# Tuning an antibody Fv against a DUF1840 protein

The target is a DUF1840 domain-containing protein from Pseudomonadota.

Target sequence: MVTQFSCSSSSTFIVTKDLAPIIFKTIEKEALSEGIILNHEFDASLSALKKIAELDIQTDGNIPLSVRFYPLIQMINVAKSSNDKFILWKSLR

Starting Fv: VH: EVKLQQSGAELVKPGASVKLSCTASGFSITDSVIHWVKQRPGQGLEWIGRISAIKGDTKYDPKFQGKATITVDMYSNIAYLRLTSLTSEDTAVYYCGRFLFVEGKDLWGAGTTVTVSS VL: DIELTQSPSSVPVTLGESVSISCRSSTSLSFANTNSALYWFLQRPGQSPQLLIYYASERASGVSDRFSGSGSGTDFTLRISRVEAGDFGVYYCLQGLQYPFTFGSGTKLEIK

Predicted complex (target, then binder):
Amino acid sequence: MVTQFSCSSSSTFIVTKDLAPIIFKTIEKEALSEGIILNHEFDASLSALKKIAELDIQTDGNIPLSVRFYPLIQMINVAKSSNDKFILWKSLR
Amino acid sequence: EVKLQQSGAELVKPGASVKLSCTASGFSITDSVIHWVKQRPGQGLEWIGRISAIKGDTKYDPKFQGKATITVDMYSNIAYLRLTSLTSEDTAVYYCGRFLFVEGKDLWGAGTTVTVSS
Amino acid sequence: DIELTQSPSSVPVTLGESVSISCRSSTSLSFANTNSALYWFLQRPGQSPQLLIYYASERASGVSDRFSGSGSGTDFTLRISRVEAGDFGVYYCLQGLQYPFTFGSGTKLEIK
């Protein structure tokens, strides 16, 4: 199953089943079939994503976490600058 | 004020080994990924490898497998590059760097010159 | 390994001119809709490299808007407007899509 992230100010993107749990743990969200990142959570989520991306401790595979996290980092940055209220995620079957 | 301070120039004989140091100031190396880059005289940049310090996880360019070993000492806040079985091809400047690409920031040491001479 | 080919190898430029430098990848560097894991560095004579552009088109912190990156997939360009004395040196592209990271061969910008 894959997870779709969406926001009114950005194009949607899909996160693979191996990456989604890492993202949810990083931004301190439960791995529910749907949910939101609220505007007041943008700064904390952004800080956590950047920190985990910088550590790059994933030893399997050759793609840096900085690359894999960047679409969400970019979406949060755009949502902040546009003063969007939330970012939505939904599991797709 | 964050910086990476590299050890001084090395003059070494063929077949010997050398260990270069890269000391972090203003941040903890345990929270970082440190990269090593080689530049031969008058030549371009070559990526050697990197270490994620917290678990000692390393990645290397295959050309440097067996030649280079990257380690870290978390107590002293130092990353190391060990080069073995030195030849004239190893004569170069060696840079360490911390690259925060998601933030568009980079931090480099000044480089350490290694000269391999008989 | 992903191979990066830079052109030209050197370019003489008069102060105040604009110039473009090319980097081509053997494999697509795309990882998101409009993003590519391609980075540009400048190495001034006797100095360490300095990041200019990340993710193909984003300017690094403190970098002048005279520098702009463009391109996607396999073909990338760095444009330097109104060249100043501090812009001379060697420009390198780097792919950071996957390990091992690889640098291009460099483009030397020199005063005409």

All binding effects here are estimated from modelled structures, and none has been tested by experiment. Numbering is sequential along each chain. Antibody residues carry a VH or VL label, and unlabelled residues belong to the target.

The site comprises two helical stretches and the loop between them. VH CDR3 meets K50 and E54 on the first stretch and reaches across to the second, where VL CDR1 covers V67, Y70 and P71. In the loop, D56 forms a salt bridge with VH R50, while N62 and P64 lie against VL CDR3. Each candidate is built from and compared with the template, the best design so far.

## VH E103G + VL L97Y

VH E103, in CDR3, rests against K50, close to the like charge of E54. VL L97, also in CDR3, grazes N62, I63, P64 and V67.

The candidate is predicted to bind far more weakly and is dropped. It has no reliable modelled pose, so contacts cannot explain the loss or assign it to either change.

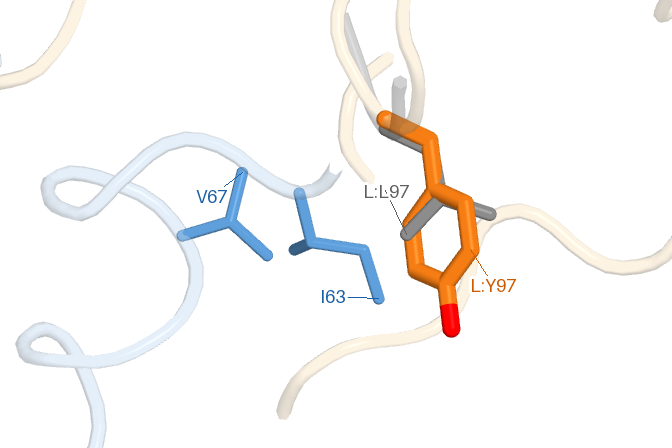
VL L97Y near I63 and V67, with the old side chain gray, the new one orange and target residues blue. Only one of the repeated predictions is pictured each time, with dashes for its possible hydrogen bonds; only those that persist from model to model count as bonds in the text.

## VL T34S + VL N35G

Both changes lie in CDR1. VL T34 has no lasting target contact, whereas VL N35 leans on Y70 and hydrogen-bonds to Q74.

Predicted binding is improved, and this becomes the template. Neither new residue holds a steady contact, so the contacts do not explain the gain. Smaller residues may let the loop settle more comfortably.

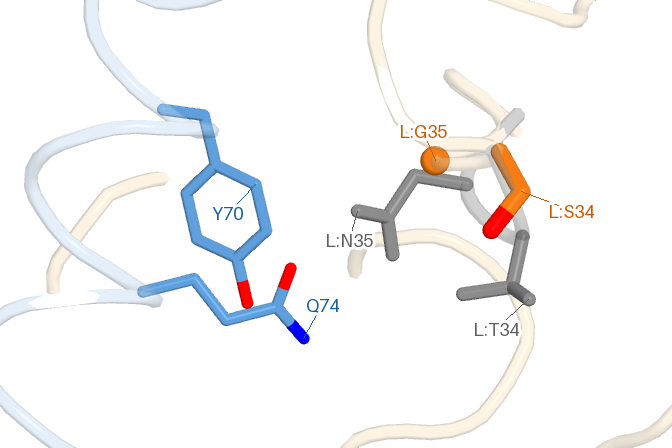
VL T34S + VL N35G, with target Y70 and Q74.

## VH I54R

In the template, VH I54 in CDR2 only brushes I57. The change puts a long, positive side chain there.

Predicted binding is essentially unchanged, and the template stays. The arginine lies against L55, and neighbouring VH K55 picks up I57. Added contacts need not bring a net benefit, perhaps because ordering flexible side chains has a cost.

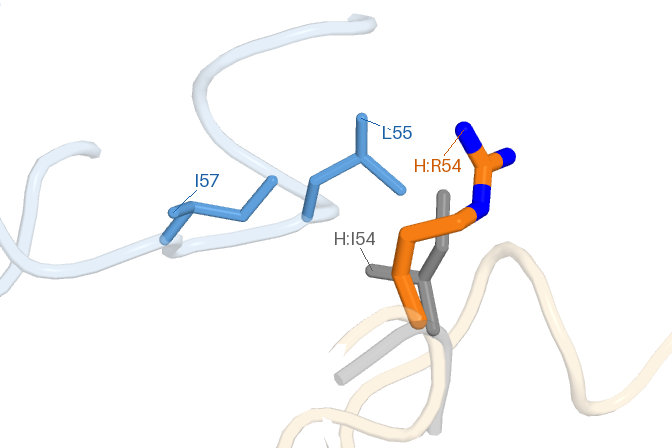
VH I54R beside target L55 and I57.

## VL N33Y + VL L97I

VL N33 in CDR1 skims S11, T12 and F13, while VL L97 lightly touches N62, I63, P64 and V67.

The modelled interaction gets weaker, so neither change is kept. The tyrosine settles on S11, the isoleucine keeps the same faint contacts, and VH K55 gains I57. Nothing in these contacts accounts for the decline.

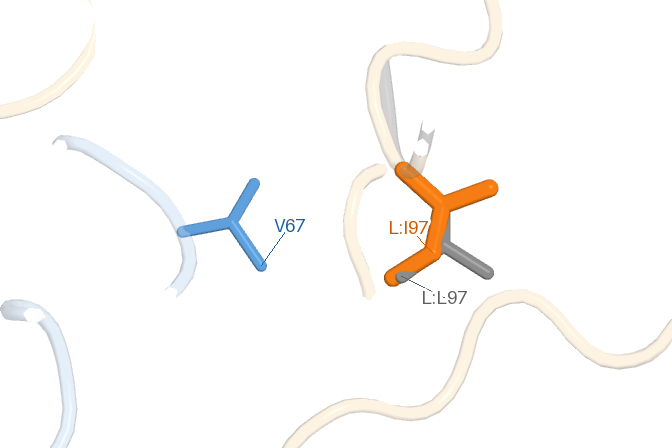
VL L97I next to target V67.

## VL L97Y + VL Y99W

VL L97 sits at the fringe of the contact surface. Its CDR3 neighbour VL Y99 hydrogen-bonds to D56, lies against N62 and P64, and shares a backbone hydrogen bond with N62.

Predicted binding is reduced, and the pair is set aside. VL Y97 now presses on V67, and VH K55 reaches I57. The tryptophan preserves the packing and backbone bond but touches D56 without hydrogen-bonding to it. Taking a hydroxyl partner away from that carboxylate is a plausible cost, though either change could be responsible.

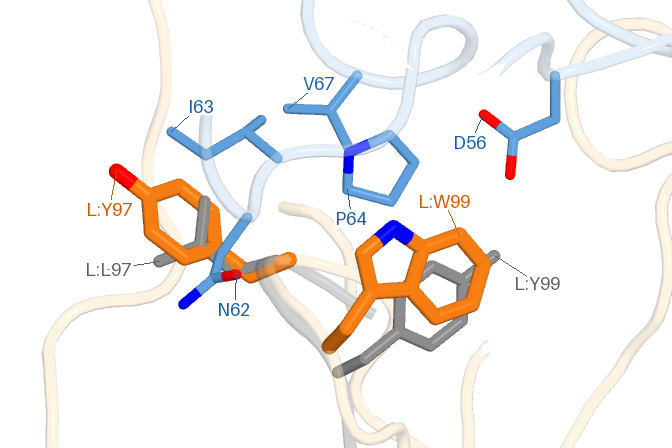
VL L97Y + VL Y99W among target D56, N62, I63, P64 and V67.

## VH V33I

VH V33 in CDR1 sits against L55. Isoleucine extends it by one carbon.

This candidate is predicted to bind more weakly, so valine stays. The isoleucine touches E54 and D56 as well as L55. It probably crowds the site, bringing hydrocarbon up to acidic residues that prefer water or polar partners.

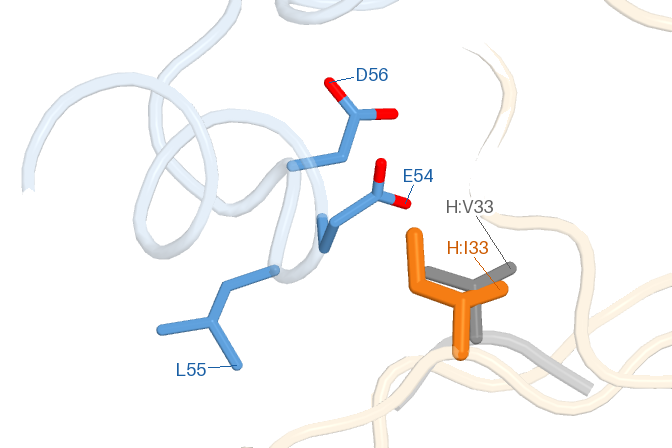
VH V33I with target E54, L55 and D56.

## VH L100G + VL Y99D

VH L100 in CDR3 rests on E54, and VL Y99 spans D56, N62 and P64.

Predicted binding is weaker, and the template stands. The backbones of VH G100 and VH E103 now hydrogen-bond to E54, but VL D99 retains only N62. Elsewhere, VH V102 trades I73 for A53, VH K59 loses its bond to N62, and VL F31 leaves P71. The new bonds apparently cannot repay the loss of two large side chains.

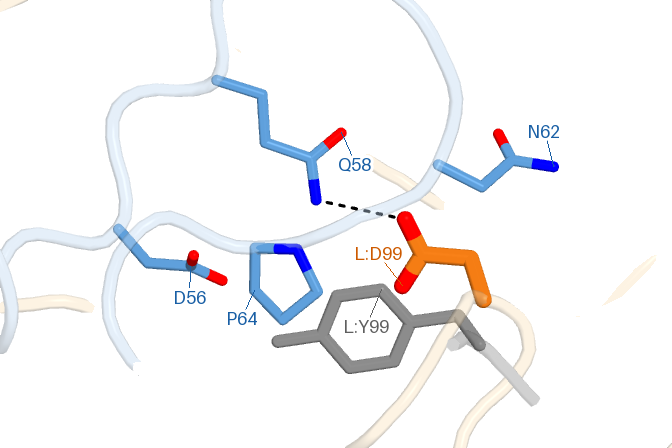
VL Y99D with target D56, Q58, N62 and P64.

## VH E103K

VH E103 lies near E54, and both are negative. Lysine reverses the charge on the antibody side.

The modelled interaction gets much weaker, and the change is discarded. No dependable pose emerges, leaving the cause uncertain. The glutamate may matter for the shape of its loop or for attraction to nearby K50, which lysine would repel. One charge pair is a poor guide to a mixed surface.

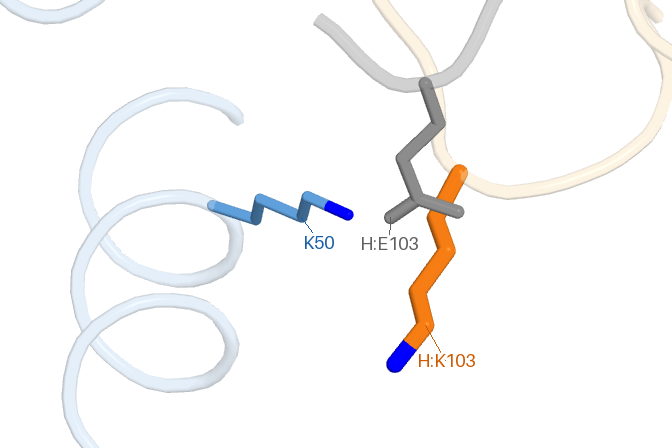
VH E103K laid onto the template's pose, near target K50.

## VH D57S + VH V102I

VH D57 in CDR2 just reaches T59. VH V102 in CDR3 nestles among K50, E54, S66 and I73.

Predicted binding is about the same, so the template is retained. The serine grazes Q58, and the isoleucine keeps K50, S66 and I73 but not E54. This patch seems to tolerate a slightly larger aliphatic group, unless the two changes offset each other.

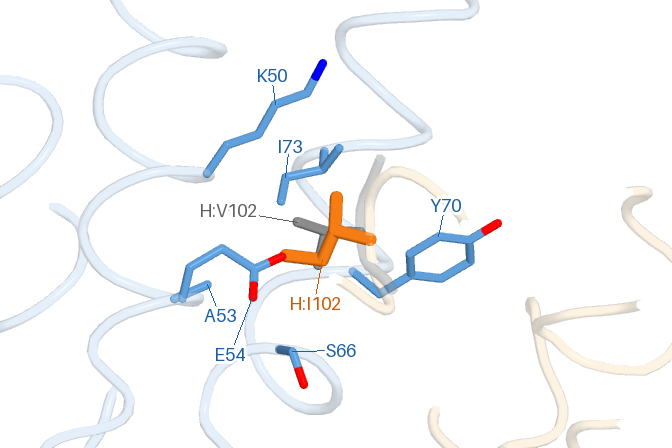
VH V102I amid target K50, A53, E54, S66, Y70 and I73.

## VH E103S + VL Y99N

Small, neutral polar residues replace VH E103, near E54, and VL Y99, which engages D56, N62 and P64.

The pair is predicted to bind more weakly and is not carried forward. The serine hydrogen-bonds to E54 and the asparagine to N62, while VH R50 and VH K55 gain loop contacts. However, VL N99 reaches neither D56 nor P64, VH V102 loses I73, and VL F31 loses P71. Lost packing may again outweigh new hydrogen bonds.

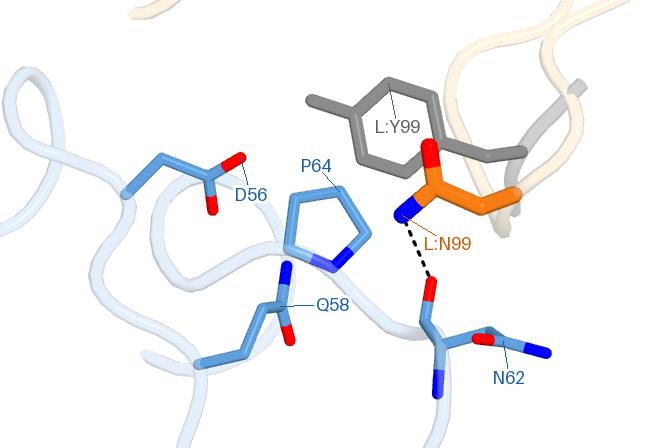
VL Y99N with target D56, Q58, N62 and P64.

## VH V33A + VH K59Y

VH V33 contacts L55, while VH K59 in CDR2 hydrogen-bonds to N62 and the backbone of G61.

This candidate is predicted to bind more tightly and becomes the template. The alanine forms a backbone-to-backbone hydrogen bond with E54, and the tyrosine lies against N62. VH R50 and VH D57 bond to the backbones of D56 and Q58 respectively, and VH K55 meets I57, although VL Y55 loses its bond to the S66 backbone. A smaller residue at VH 33 may allow a closer approach, consistent with the isoleucine result, but its share cannot be separated from the tyrosine's.

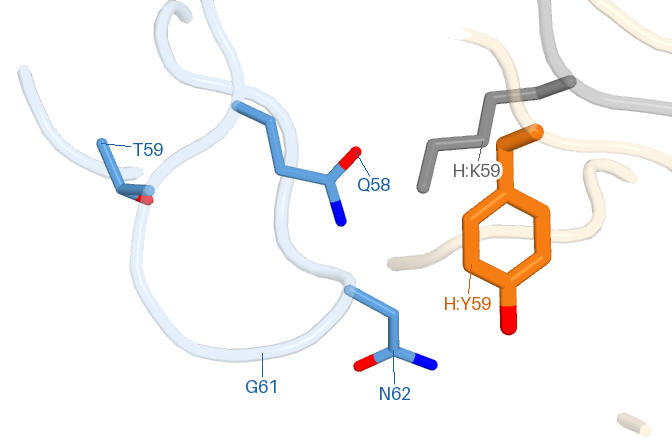
VH K59Y beside target Q58, T59, G61 and N62.

## VL Y55W

VL Y55 in CDR2 now simply rests on Y70. Tryptophan offers a broader ring system.

Predicted binding is stronger, and the change joins the template. The indole covers both V67 and Y70. VL F31 gives up Y70 and gains I63 and R68, while VL S34 meets P71. Fuller coverage of this largely nonpolar helix face is the likely benefit.

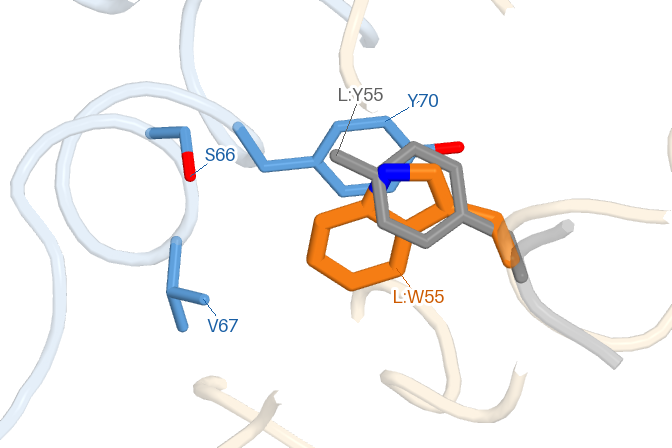
VL Y55W with target S66, V67 and Y70.

## VH S52Y + VH E103S

VH S52 in CDR2 hydrogen-bonds to the L55 backbone. VH E103 lies against K50, still near E54.

The modelled interaction gets weaker, leaving the template in place. VH S103 bonds to E54, and the tyrosine swaps the backbone bond for packing against L55 and I57. VH R50 loses its bond to the D56 backbone, and VH I54 and VH K55 both lose I57, suggesting that the ring displaces its neighbours. Removing the glutamate may also contribute.

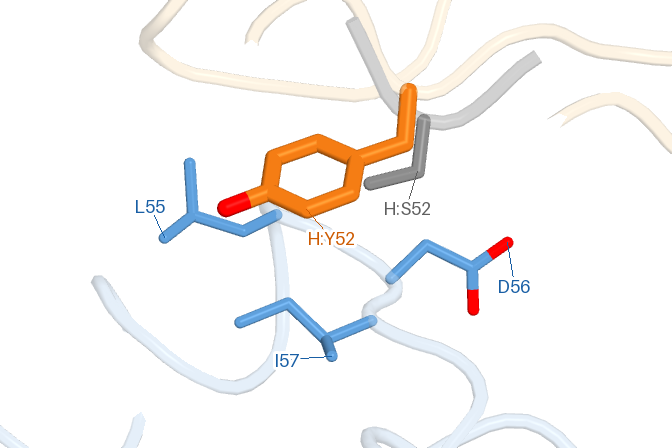
VH S52Y against target L55, D56 and I57.

## VH A33I + VH E103S

VH A33 shares a backbone hydrogen bond with E54, and VH E103 touches K50.

Predicted binding is reduced, and both changes are dropped. The serine again bonds to E54. The isoleucine contacts L55 and D56 but forfeits the backbone bond, while VH R50 loses the D56 backbone and VH D57 lets go of Q58. This fits crowding at VH 33, though that change is not isolated here.

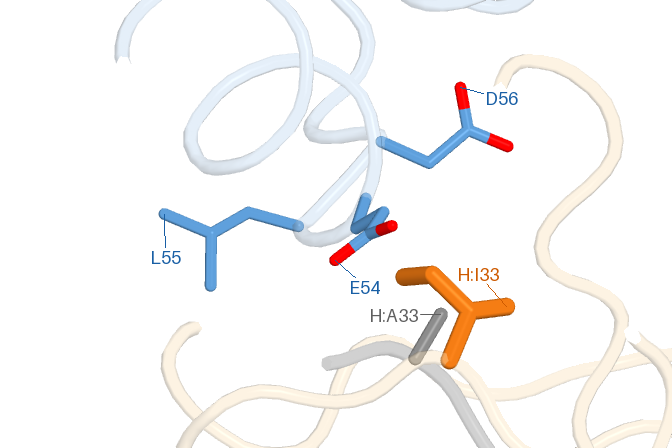
VH A33I with target E54, L55 and D56.

## VL E58D

VL E58 in CDR2 makes no consistent target contact. Aspartate shortens it and keeps the charge.

Predicted binding is effectively unchanged, and the template is kept. The aspartate only brushes Y70, probably too lightly to matter.

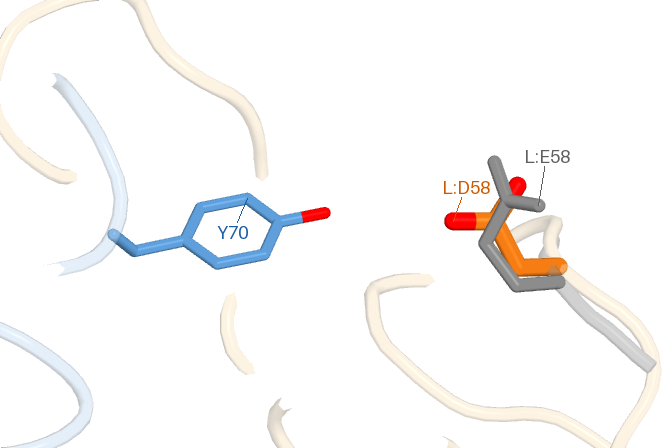
VL E58D near target Y70.

## The final template and what the target favors

The best design carries VH V33A + VH K59Y + VL T34S + VL N35G + VL Y55W. It is predicted to bind far more tightly than the starting Fv, and its interface is modelled with confidence.

Final Fv: VH: EVKLQQSGAELVKPGASVKLSCTASGFSITDSAIHWVKQRPGQGLEWIGRISAIKGDTYYDPKFQGKATITVDMYSNIAYLRLTSLTSEDTAVYYCGRFLFVEGKDLWGAGTTVTVSS VL: DIELTQSPSSVPVTLGESVSISCRSSTSLSFANSGSALYWFLQRPGQSPQLLIYWASERASGVSDRFSGSGSGTDFTLRISRVEAGDFGVYYCLQGLQYPFTFGSGTKLEIK

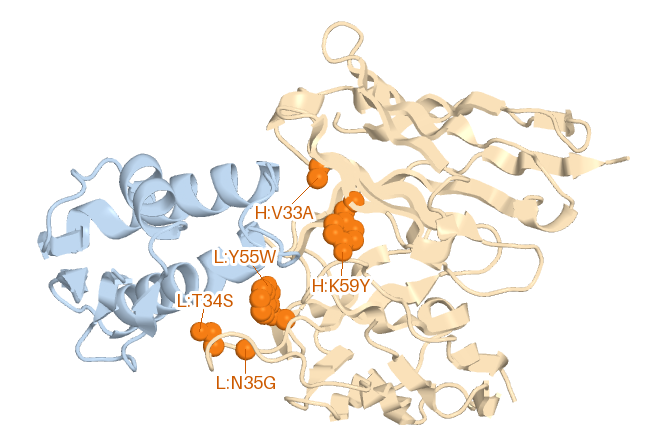
The final complex, with the target pale blue, the binder pale orange and side chains that differ from the start as orange spheres.

On the helix face around V67, Y70 and P71, the predictions favor aromatic cover from VL W55 and VL F31, together with small residues at VL 34 and VL 35. An aliphatic residue at VH 102 fills the space among K50, S66 and I73.

Along E54 to Q58, they favor small residues at VH 33 and VH 52, which appear to leave room for backbone hydrogen bonds, with VH R50 pairing with D56. Around N62, they favor tyrosines at VH 59 and VL 99, the latter supplying both a ring for P64 and a hydroxyl for D56.

The predictions argue most directly against isoleucine at VH 33 and lysine at VH 103. Every candidate that replaces VH E103, VL L97 or VL Y99 has weaker predicted binding, although most of that evidence comes from paired changes. Overall, they favor keeping those residues and avoiding new contacts that come at the expense of existing packing or backbone bonds.